Target, a putative NAD(P)H nitroreductase from a Flavobacteriales bacterium: MRLKQVESIQWIASRRSVFPKEFEEGTVSKIEIEQLLEAAKWAPTHKSTEPWRFTVIVDPTQKELLINRQVAALFLSKGESEMVKAKADKFRFIGGKSSAVIAIVMKRDIQERLPVNEELWAVACAVQNIHLHSASMNIGGYWSTGAMTNDDSIREFLNLSEDDIHMGWFYLGRYSKTKTLAKPRMIQEDYVNWM

Starting nanobody binder, numbered sequentially along the chain: QVQLVESGGGLVQPGGSLRLSCAASGFTFSIFGMGWYRQAPGKQRELVARFFPIDITIYADSVKGRFTISGDNAKNTVYLQMNSLKPEDTAVYYCNAYSWPSRGGPYLTDYWGQGTQVTVSS

Co-folded model of the target and the binder:
């Protein structure tokens, strides 16, 4: 099926980051998450390395374990001051508001047929596809690359190989479209040069 | 009712050893991590060691190599083995536990024991 140009642009324009403070009651189901992740595989991928890997965390006990590992790693690196405890509360808030957490990983091609950046770009395209589909499903998504992404204990939790790159967390939740308006973007003259 | 019960304190000569224990009870939610702070007269309370059930440990620089923290996750209990004790280790040692009392919510809360005296003197 072929989308009309106007409908396709409107769909792309409707995608935005939906921050966890905007998340509402309700779950994003396993079936819905599977449908989101199906979109990822249609990203362009040079030499067909398909480097995207996702770990999906929906179980409340597993989310609690992740949050505790993030906070323990933070305390190990930064101490247990009141300022650091406030950062720990932020991790808990984000995880607690989210129906699901998806770890985004670039799996390095064993043969190293490409520069690392090209595999990172392919994963970013896959995440963008997930985000676009979430907008069409009225599911809020937020891609975070915050602190502790490259922490050794988090890499162990995700069972990453030495050359794999953790590219952050994608948080999912229900939200109301009436709460946030899109911000304006540059006009083409500002980012397009015709030669 | 939340309780942290310390034991194992006492008087010891320099170079000696003591083993502290702390057991948590009365929690209706999971305990995130347990550890020990100490406070000497006229000084601020300071972290000595922290044990997380995910096998992460933290030590103050002043005790590394001399103190060892370990835990029994099933019993919500931690132990502090203190070796090569020095007069400067003299303090009240407080058990501390972190928890998230609200399921899925923020507000990391810590809980304290009443403390146990450790005195290192010649």
């Amino acid at each position: 099926m072929r989308l009309k140009q106007v409908e396709s642009i409107q769909w792309i324009a409707s995608r935005r980051s939906v921050f966890p403070k905007e998340f509402e009651e309700g779950t994003v189901s396993k079936i819905e998450i599977e449908q989101l992740l199906e979109a990822a595989k249609w990203a362009p991928t040079h030499k067909s390395t398909e480097p995207w890997r996702f770990t999906v965390i929906v179980d409340p006990t597993q989310k609690e374990l992740l949050i505790n590992r993030q906070v323990a790693a933070l305390f190990l690196s930064k101490g247990e001051s009141e300022m650091v405890k406030a950062k720990a509360d932020k991790f808990r808030f984000i995880g607690g508001k989210s129906s699901a957490v998806i770890a985004i990983v670039m799996k390095r091609d064993i043969q190293e047929r490409l520069p690392v950046n090209e595999e990172l770009w392919a994963v970013a395209c896959a995440v963008q596809n997930i985000h676009l589909h979430s907008a069409s499903m009225n599911i809020g998504g937020y891609w975070s690359t915050g602190a502790m992404t490259n922490d050794d204990s988090i890499r162990e939790f995700l069972n990453l190989s030495e050359d794999d790159i953790h590219m952050g967390w994608f948080y999912l939740g229900r939200y109301s479209k009436t709460k946030t308006l899109a911000k304006p973007r540059m006009i083409q003259e500002d980012y397009v040069n015709w030669m | 009712q939340v309780q942290l019960v310390e034991s194992g304190g006492g008087l010891v000569q320099p170079g000696g050893s003591l083993r502290l224990s702390c057991a948590a009870s009365g929690f209706t939610f999971s305990i995130f991590g347990m550890g020990w702070y100490r406070q000497a007269p006229g000084k601020q309370r300071e972290l000595v060691a922290r044990f997380f059930p995910i096998d992460i440990t933290i030590y103050a620089d002043s005790v590394k190599g001399r103190f060892t923290i370990s835990g029994d996750n099933a019993k919500n209990t931690v132990y502090l083995q203190m070796n090569s004790l020095k007069p400067e280790d003299t303090a009240v040692y407080y058990c501390n536990a972190y928890s998230w009392p609200s399921r899925g919510g923020p507000y990391l809360t810590d809980y304290w024991g009443q403390g146990t005296q450790v005195t290192v003197s010649s």

All structures and binding changes here are computed predictions, not measurements.

## Mutant 1

Problem: The starting binder is the first template, meaning the best design so far. What do Phe52His and Ile54Arg do in its CDR2?

Solution: They are predicted to weaken binding greatly, leaving no reliable pose. The original side chains pack against a target helix, Phe52 at Ala72 and Phe75, Ile54 at Arg69. Histidine is more polar, and arginine may repel Arg69; either could be responsible.

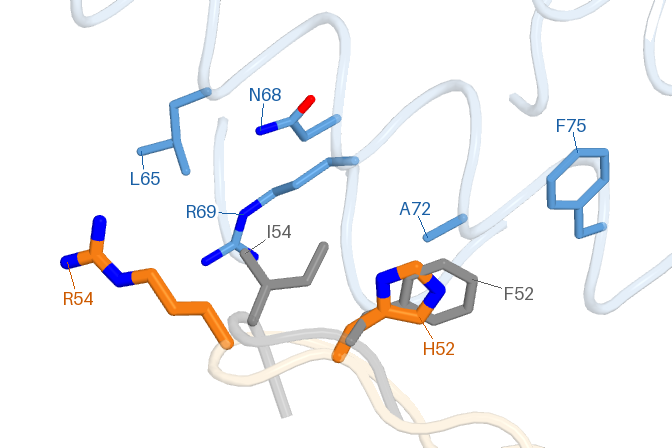
Phe52His and Ile54Arg near target Arg69, Ala72 and Phe75, with old side chains gray, new ones orange and target residues blue. Only one of the repeated predictions is pictured each time, with dashes for its possible hydrogen bonds; the discussion ignores those that don't recur across predictions.

## Mutant 2

Problem: How does the template respond to Phe32Asp with Asp110Asn?

Solution: The predicted effect is strongly negative, and the pose becomes uncertain. A charge replaces the CDR1 ring that lay against target Asn68 and Val71, while neutral asparagine cannot keep CDR3's salt bridge to target Lys85. Both plausibly contribute.

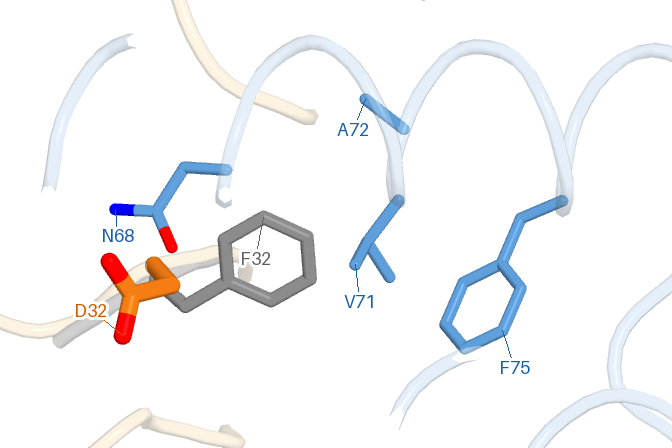
Phe32Asp, overlaid on the template's pose, near target Asn68 and Val71.

## Mutant 3

Problem: What follows from Trp100Phe and Tyr107Met in CDR3?

Solution: This mutant comes out behind in the prediction, without a dependable pose. Trp100 rests against target Ala88, Asp89 and Arg92, which a smaller ring may cover less well. Tyr107 bonds to target Asp89 through its backbone, so methionine's part is unclear.

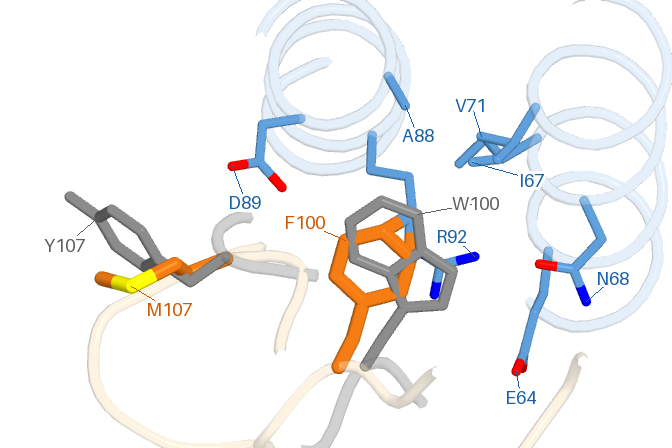
Trp100Phe and Tyr107Met near target Ala88, Asp89 and Arg92.

## Mutant 4

Problem: How do Phe32Leu and Pro106Val fare together?

Solution: They are predicted to strengthen binding, and this mutant becomes the template. Leu32 retains the packing on target Asn68 and Val71. In CDR3, Pro106 only grazed target Asp89 and Arg92, whereas valine settles against Arg92 and Phe93. Binder Phe29 also reaches target Glu64, and binder Arg103 gains a backbone hydrogen bond to Arg92. Closer CDR3 packing may help, but neither mutation is tested alone.

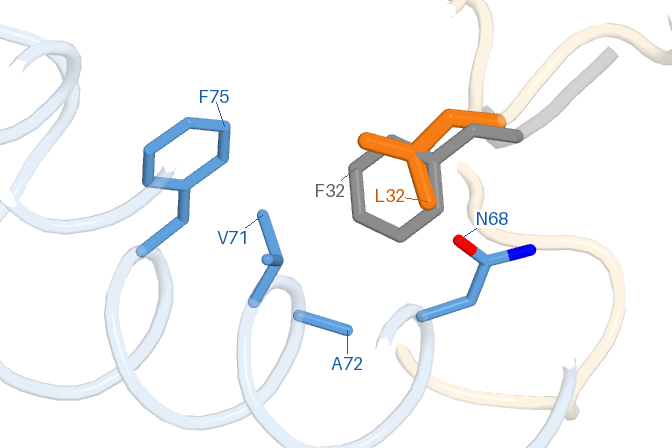
Phe32Leu near target Asn68 and Val71.

## Mutant 5

Problem: What does Arg103Asn do in CDR3?

Solution: It is predicted to be harmless but no improvement, so the template stays. Binder positions 102 and 103 lose their backbone hydrogen bonds to target Arg92, and binder Phe29 leaves target Glu64. These contacts appear dispensable here.

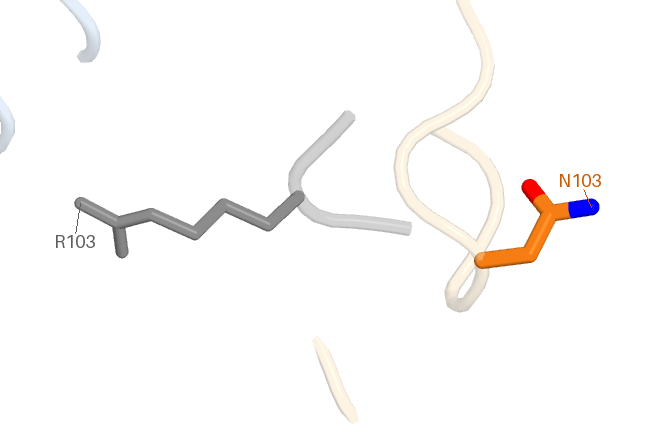
Arg103Asn, with the template overlaid on the new pose and no target residue close enough to draw.

## Mutant 6

Problem: What happens with Arg50Lys and Tyr107His?

Solution: The pair is predicted to be very harmful, and no convincing pose emerges. Arg50 in CDR2 forms a salt bridge with Glu80 in a target loop. Lysine keeps the charge but lacks arginine's reach and forked hydrogen-bonding tip. Since Tyr107 now only brushes target Asp89, Arg50Lys is the likelier cause, though unproven.

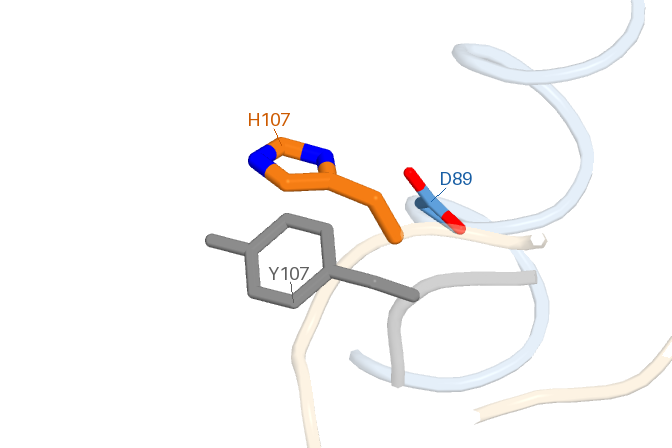
Tyr107His near target Asp89.

## Mutant 7

Problem: How does Asp55Gly with Asp110Glu compare with the template?

Solution: It comes out ahead in the prediction, and both mutations carry forward. The longer Glu110 keeps the salt bridge to target Lys85, though it approaches the like-charged target Glu82. Position 55 makes no lasting contact before or after; glycine might ease the CDR2 turn. The contacts do not explain the gain.

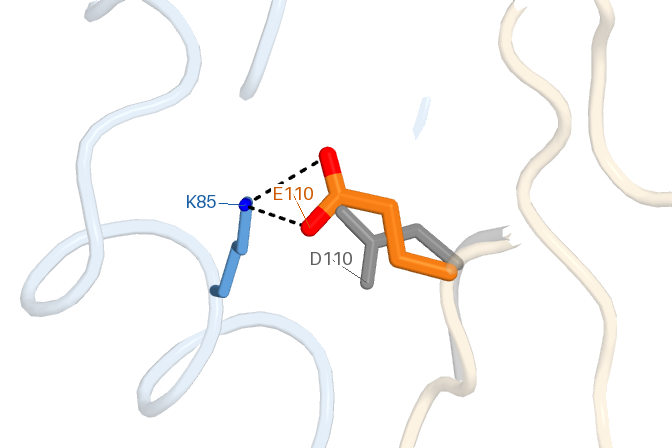
Asp110Glu near target Lys85.

## Mutant 8

Problem: What is the effect of Ile54Asn with Tyr107Phe?

Solution: The predicted effect is negative, despite added packing by binder Val106 on target Arg92 and binder Glu110 on target Lys85. Ile54 sits against target Arg69 and Ala72, but polar asparagine only skims these and Asn68. Position 107 remains marginal at target Asp89, so lost packing at 54 is the likelier explanation.

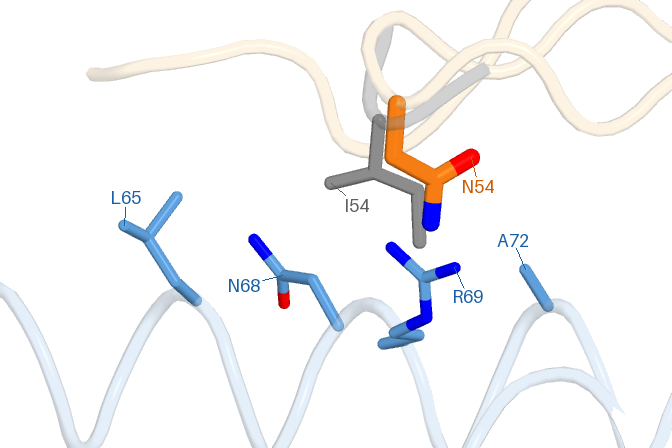
Ile54Asn near target Asn68, Arg69 and Ala72.

## Mutant 9

Problem: What does Ile54Leu do alone?

Solution: It is predicted to weaken binding. Leucine keeps target Arg69 but trades Ala72 for Asn68, and binder Ser102 and Arg103 lose their backbone bonds to target Arg92. The two side chains are isomers, so shape apparently matters as well as hydrophobicity.

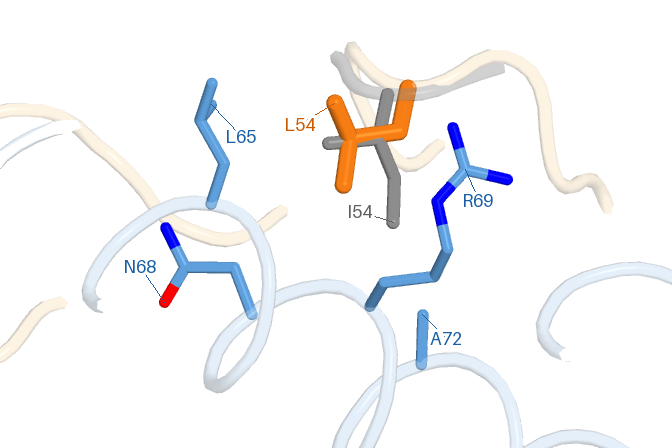
Ile54Leu near target Asn68, Arg69 and Ala72.

## Mutant 10

Problem: What if Leu32Phe and Gly55Asp restore two starting residues?

Solution: The mutant falls behind in the prediction. Phe32 adds target Ala72 to Asn68 and Val71, and Asp55 has no stable contact. However, binder Ile56 loses target Leu76, and binder Ser102 and Arg103 release Arg92. At least one of Leu32 and Gly55 therefore seems useful.

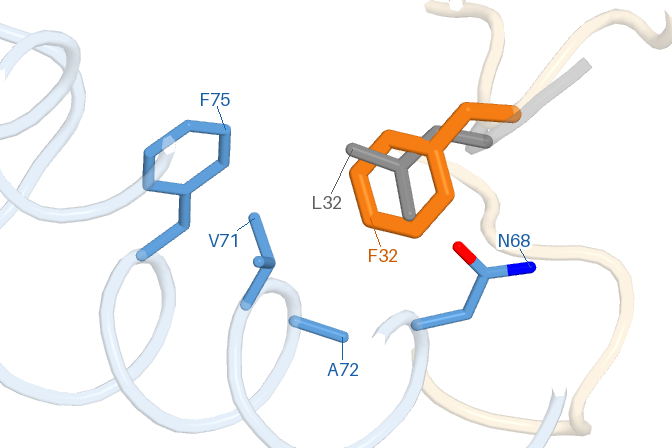
Leu32Phe near target Asn68, Val71 and Ala72.

## Mutant 11

Problem: How do Tyr98Asn and Val106Trp fare in CDR3?

Solution: They are predicted to be harmful. Tyr98 packs against target Phe75, Glu80 and Lys85 and hydrogen-bonds to Glu80; the shorter asparagine scarcely reaches Phe75 and Glu80. Val106 meets target Asp89 and Phe93, whereas tryptophan spreads over Arg92, Phe93, Gly96 and Lys97. Binder Arg50 gains packing on Glu80, but binder Ser102 and Arg103 lose Arg92. The lost tyrosine probably outweighs any added coverage.

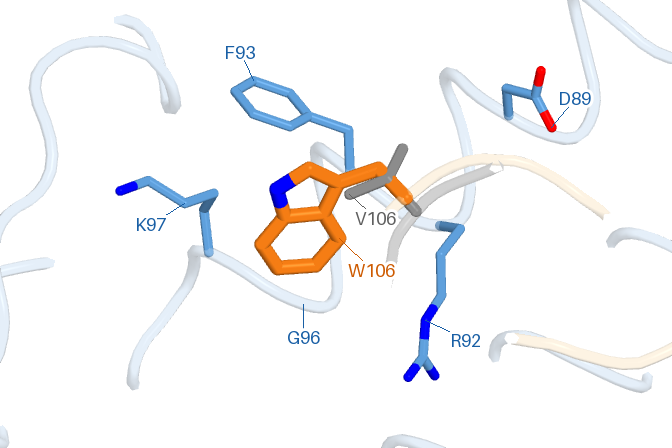
Val106Trp near target Arg92, Phe93, Gly96 and Lys97.

## Mutant 12

Problem: What follows from Phe52Leu alone?

Solution: It is predicted to weaken binding sharply, with no trustworthy pose. Leucine is still hydrophobic, so the surface at target Ala72 and Phe75 seems to need a broad, nonpolar ring. That also fits the result with histidine in mutant 1.

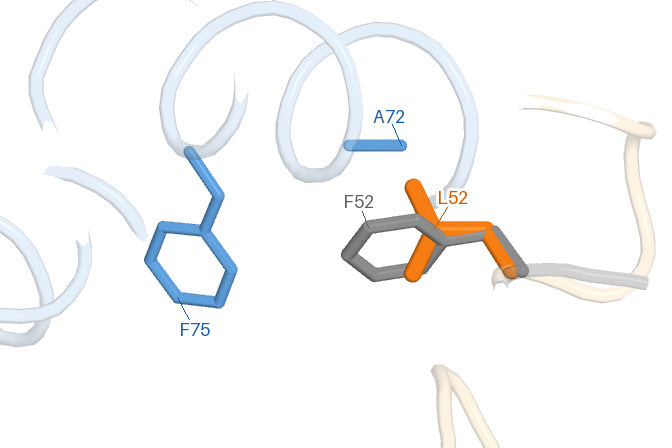
Phe52Leu, overlaid on the template's pose, near target Ala72 and Phe75.

## Mutant 13

Problem: How does the template respond to Ser30Glu with Tyr98Glu?

Solution: The mutant comes out far behind in the prediction, its placement unresolved. Ser30 in CDR1 has no persistent contact to lose. Glu98 removes the ring beside target Phe75 and would bring negative charge toward target Glu80, making it the stronger suspect.

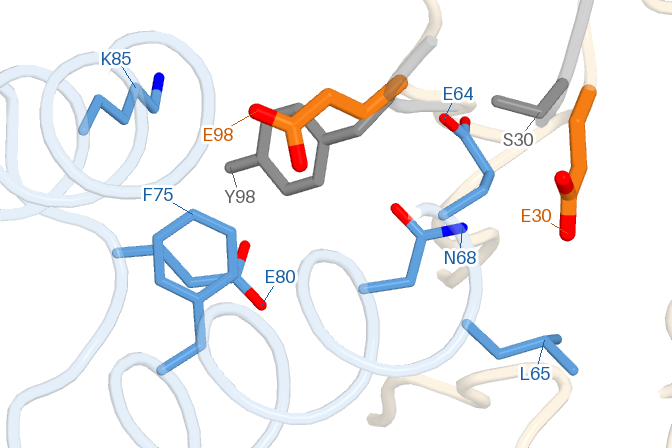
Tyr98Glu and Ser30Glu, overlaid on the template's pose, with target Glu64, Phe75, Glu80 and Lys85.

## Mutant 14

Problem: What do Ile58Lys and Gly105Ser do?

Solution: Their predicted effect is severely negative, with no settled pose. Ile58 in CDR2 covers target Phe75 and Leu76, a greasy patch ill suited to a charge. Serine might also disturb the CDR3 backbone where Gly105 bonds to target Arg92.

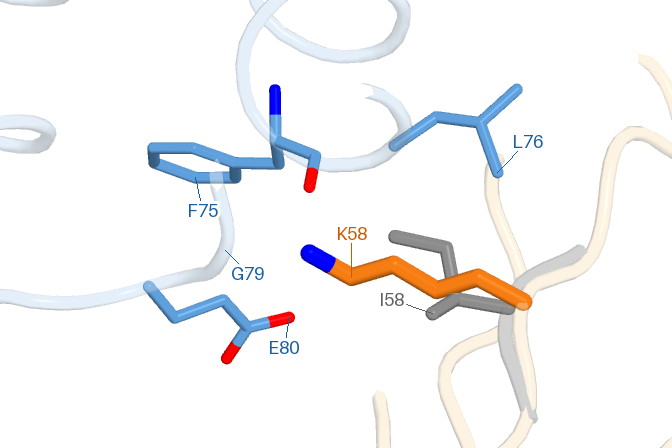
Ile58Lys, overlaid on the template's pose, near target Phe75 and Leu76.

## Mutant 15

Problem: What does Ile54Val do alone?

Solution: It is predicted to be helpful and joins the template. Valine trades target Ala72 for Asn68, keeps Arg69 and adds a backbone hydrogen bond to it, while binder Ile56 gains target Ala73. Given the results with leucine, asparagine and arginine, a small, nonpolar, beta-branched side chain may seat CDR2 best.

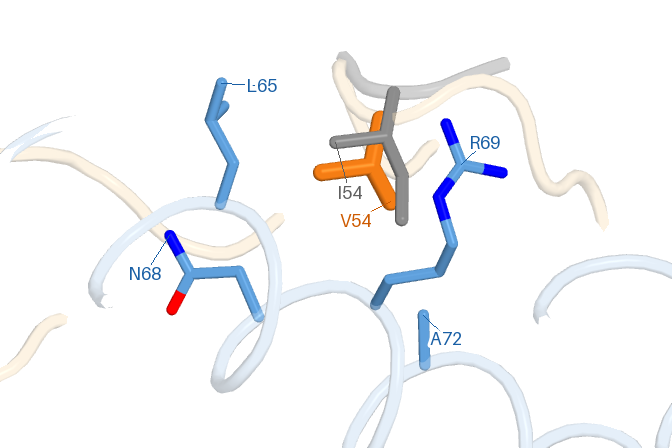
Ile54Val near target Asn68, Arg69 and Ala72.

## Mutant 16

Problem: What happens with Gly105Ala and Tyr107Lys?

Solution: The predicted effect is neutral, and neither is kept. Ala105 preserves the backbone bond to target Arg92. Lys107 turns a glancing contact with target Asp89 into a salt bridge, while binder Trp100 loses target Val71. A new salt bridge does not guarantee a net gain.

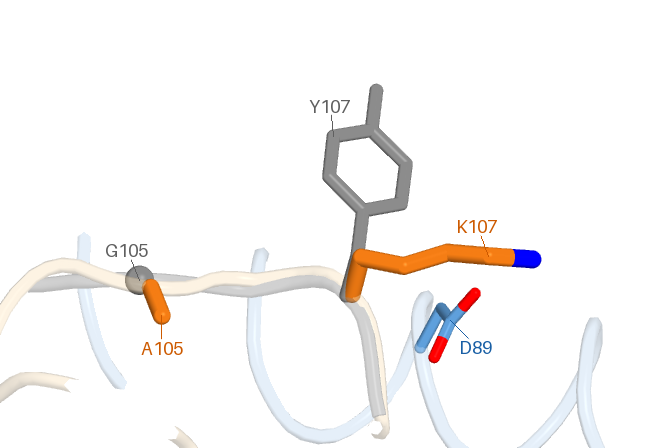
Gly105Ala and Tyr107Lys with target Asp89.

## What this target wants

Mutant 15 is the best design, far ahead of the start in the prediction, with a confidently modelled interface. It carries Phe32Leu, Ile54Val, Asp55Gly, Pro106Val and Asp110Glu.

Final sequence: QVQLVESGGGLVQPGGSLRLSCAASGFTFSILGMGWYRQAPGKQRELVARFFPVGITIYADSVKGRFTISGDNAKNTVYLQMNSLKPEDTAVYYCNAYSWPSRGGVYLTEYWGQGTQVTVSS

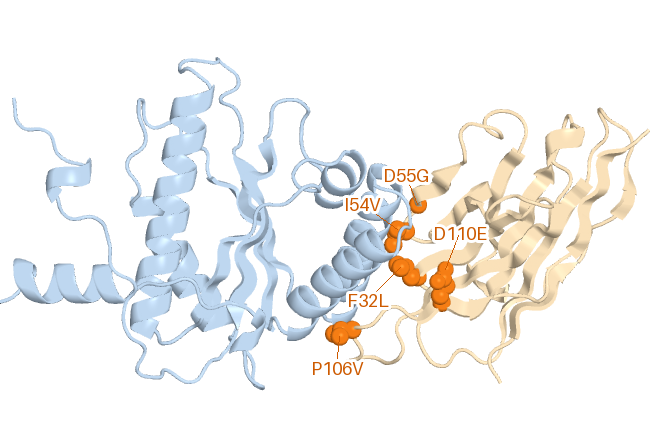
The final complex, with target pale blue, binder pale orange and mutated side chains as orange spheres.

The predictions favor nonpolar cover for the target helix from Asn68 to Leu76: aromatic Phe52, compact Val54, and Leu32, Ile56 and Ile58. They favor surrounding target Glu80 with binder Arg50 and Tyr98, supported by framework Tyr37 and Leu47. Along the target helix from Lys85 to Phe93, the favored binder offers an acid at 110, bulky Trp100, hydrophobic Val106 and CDR3 backbone hydrogen bonds. Binder positions 103 and 107 look more tolerant.

The predictions disfavor leucine at binder positions 52 and 54. With less certainty, because those mutations come in pairs, they also disfavor charges at 32, 54, 58 or 98, smaller side chains at 50, 98 or 100, and a neutral residue at 110.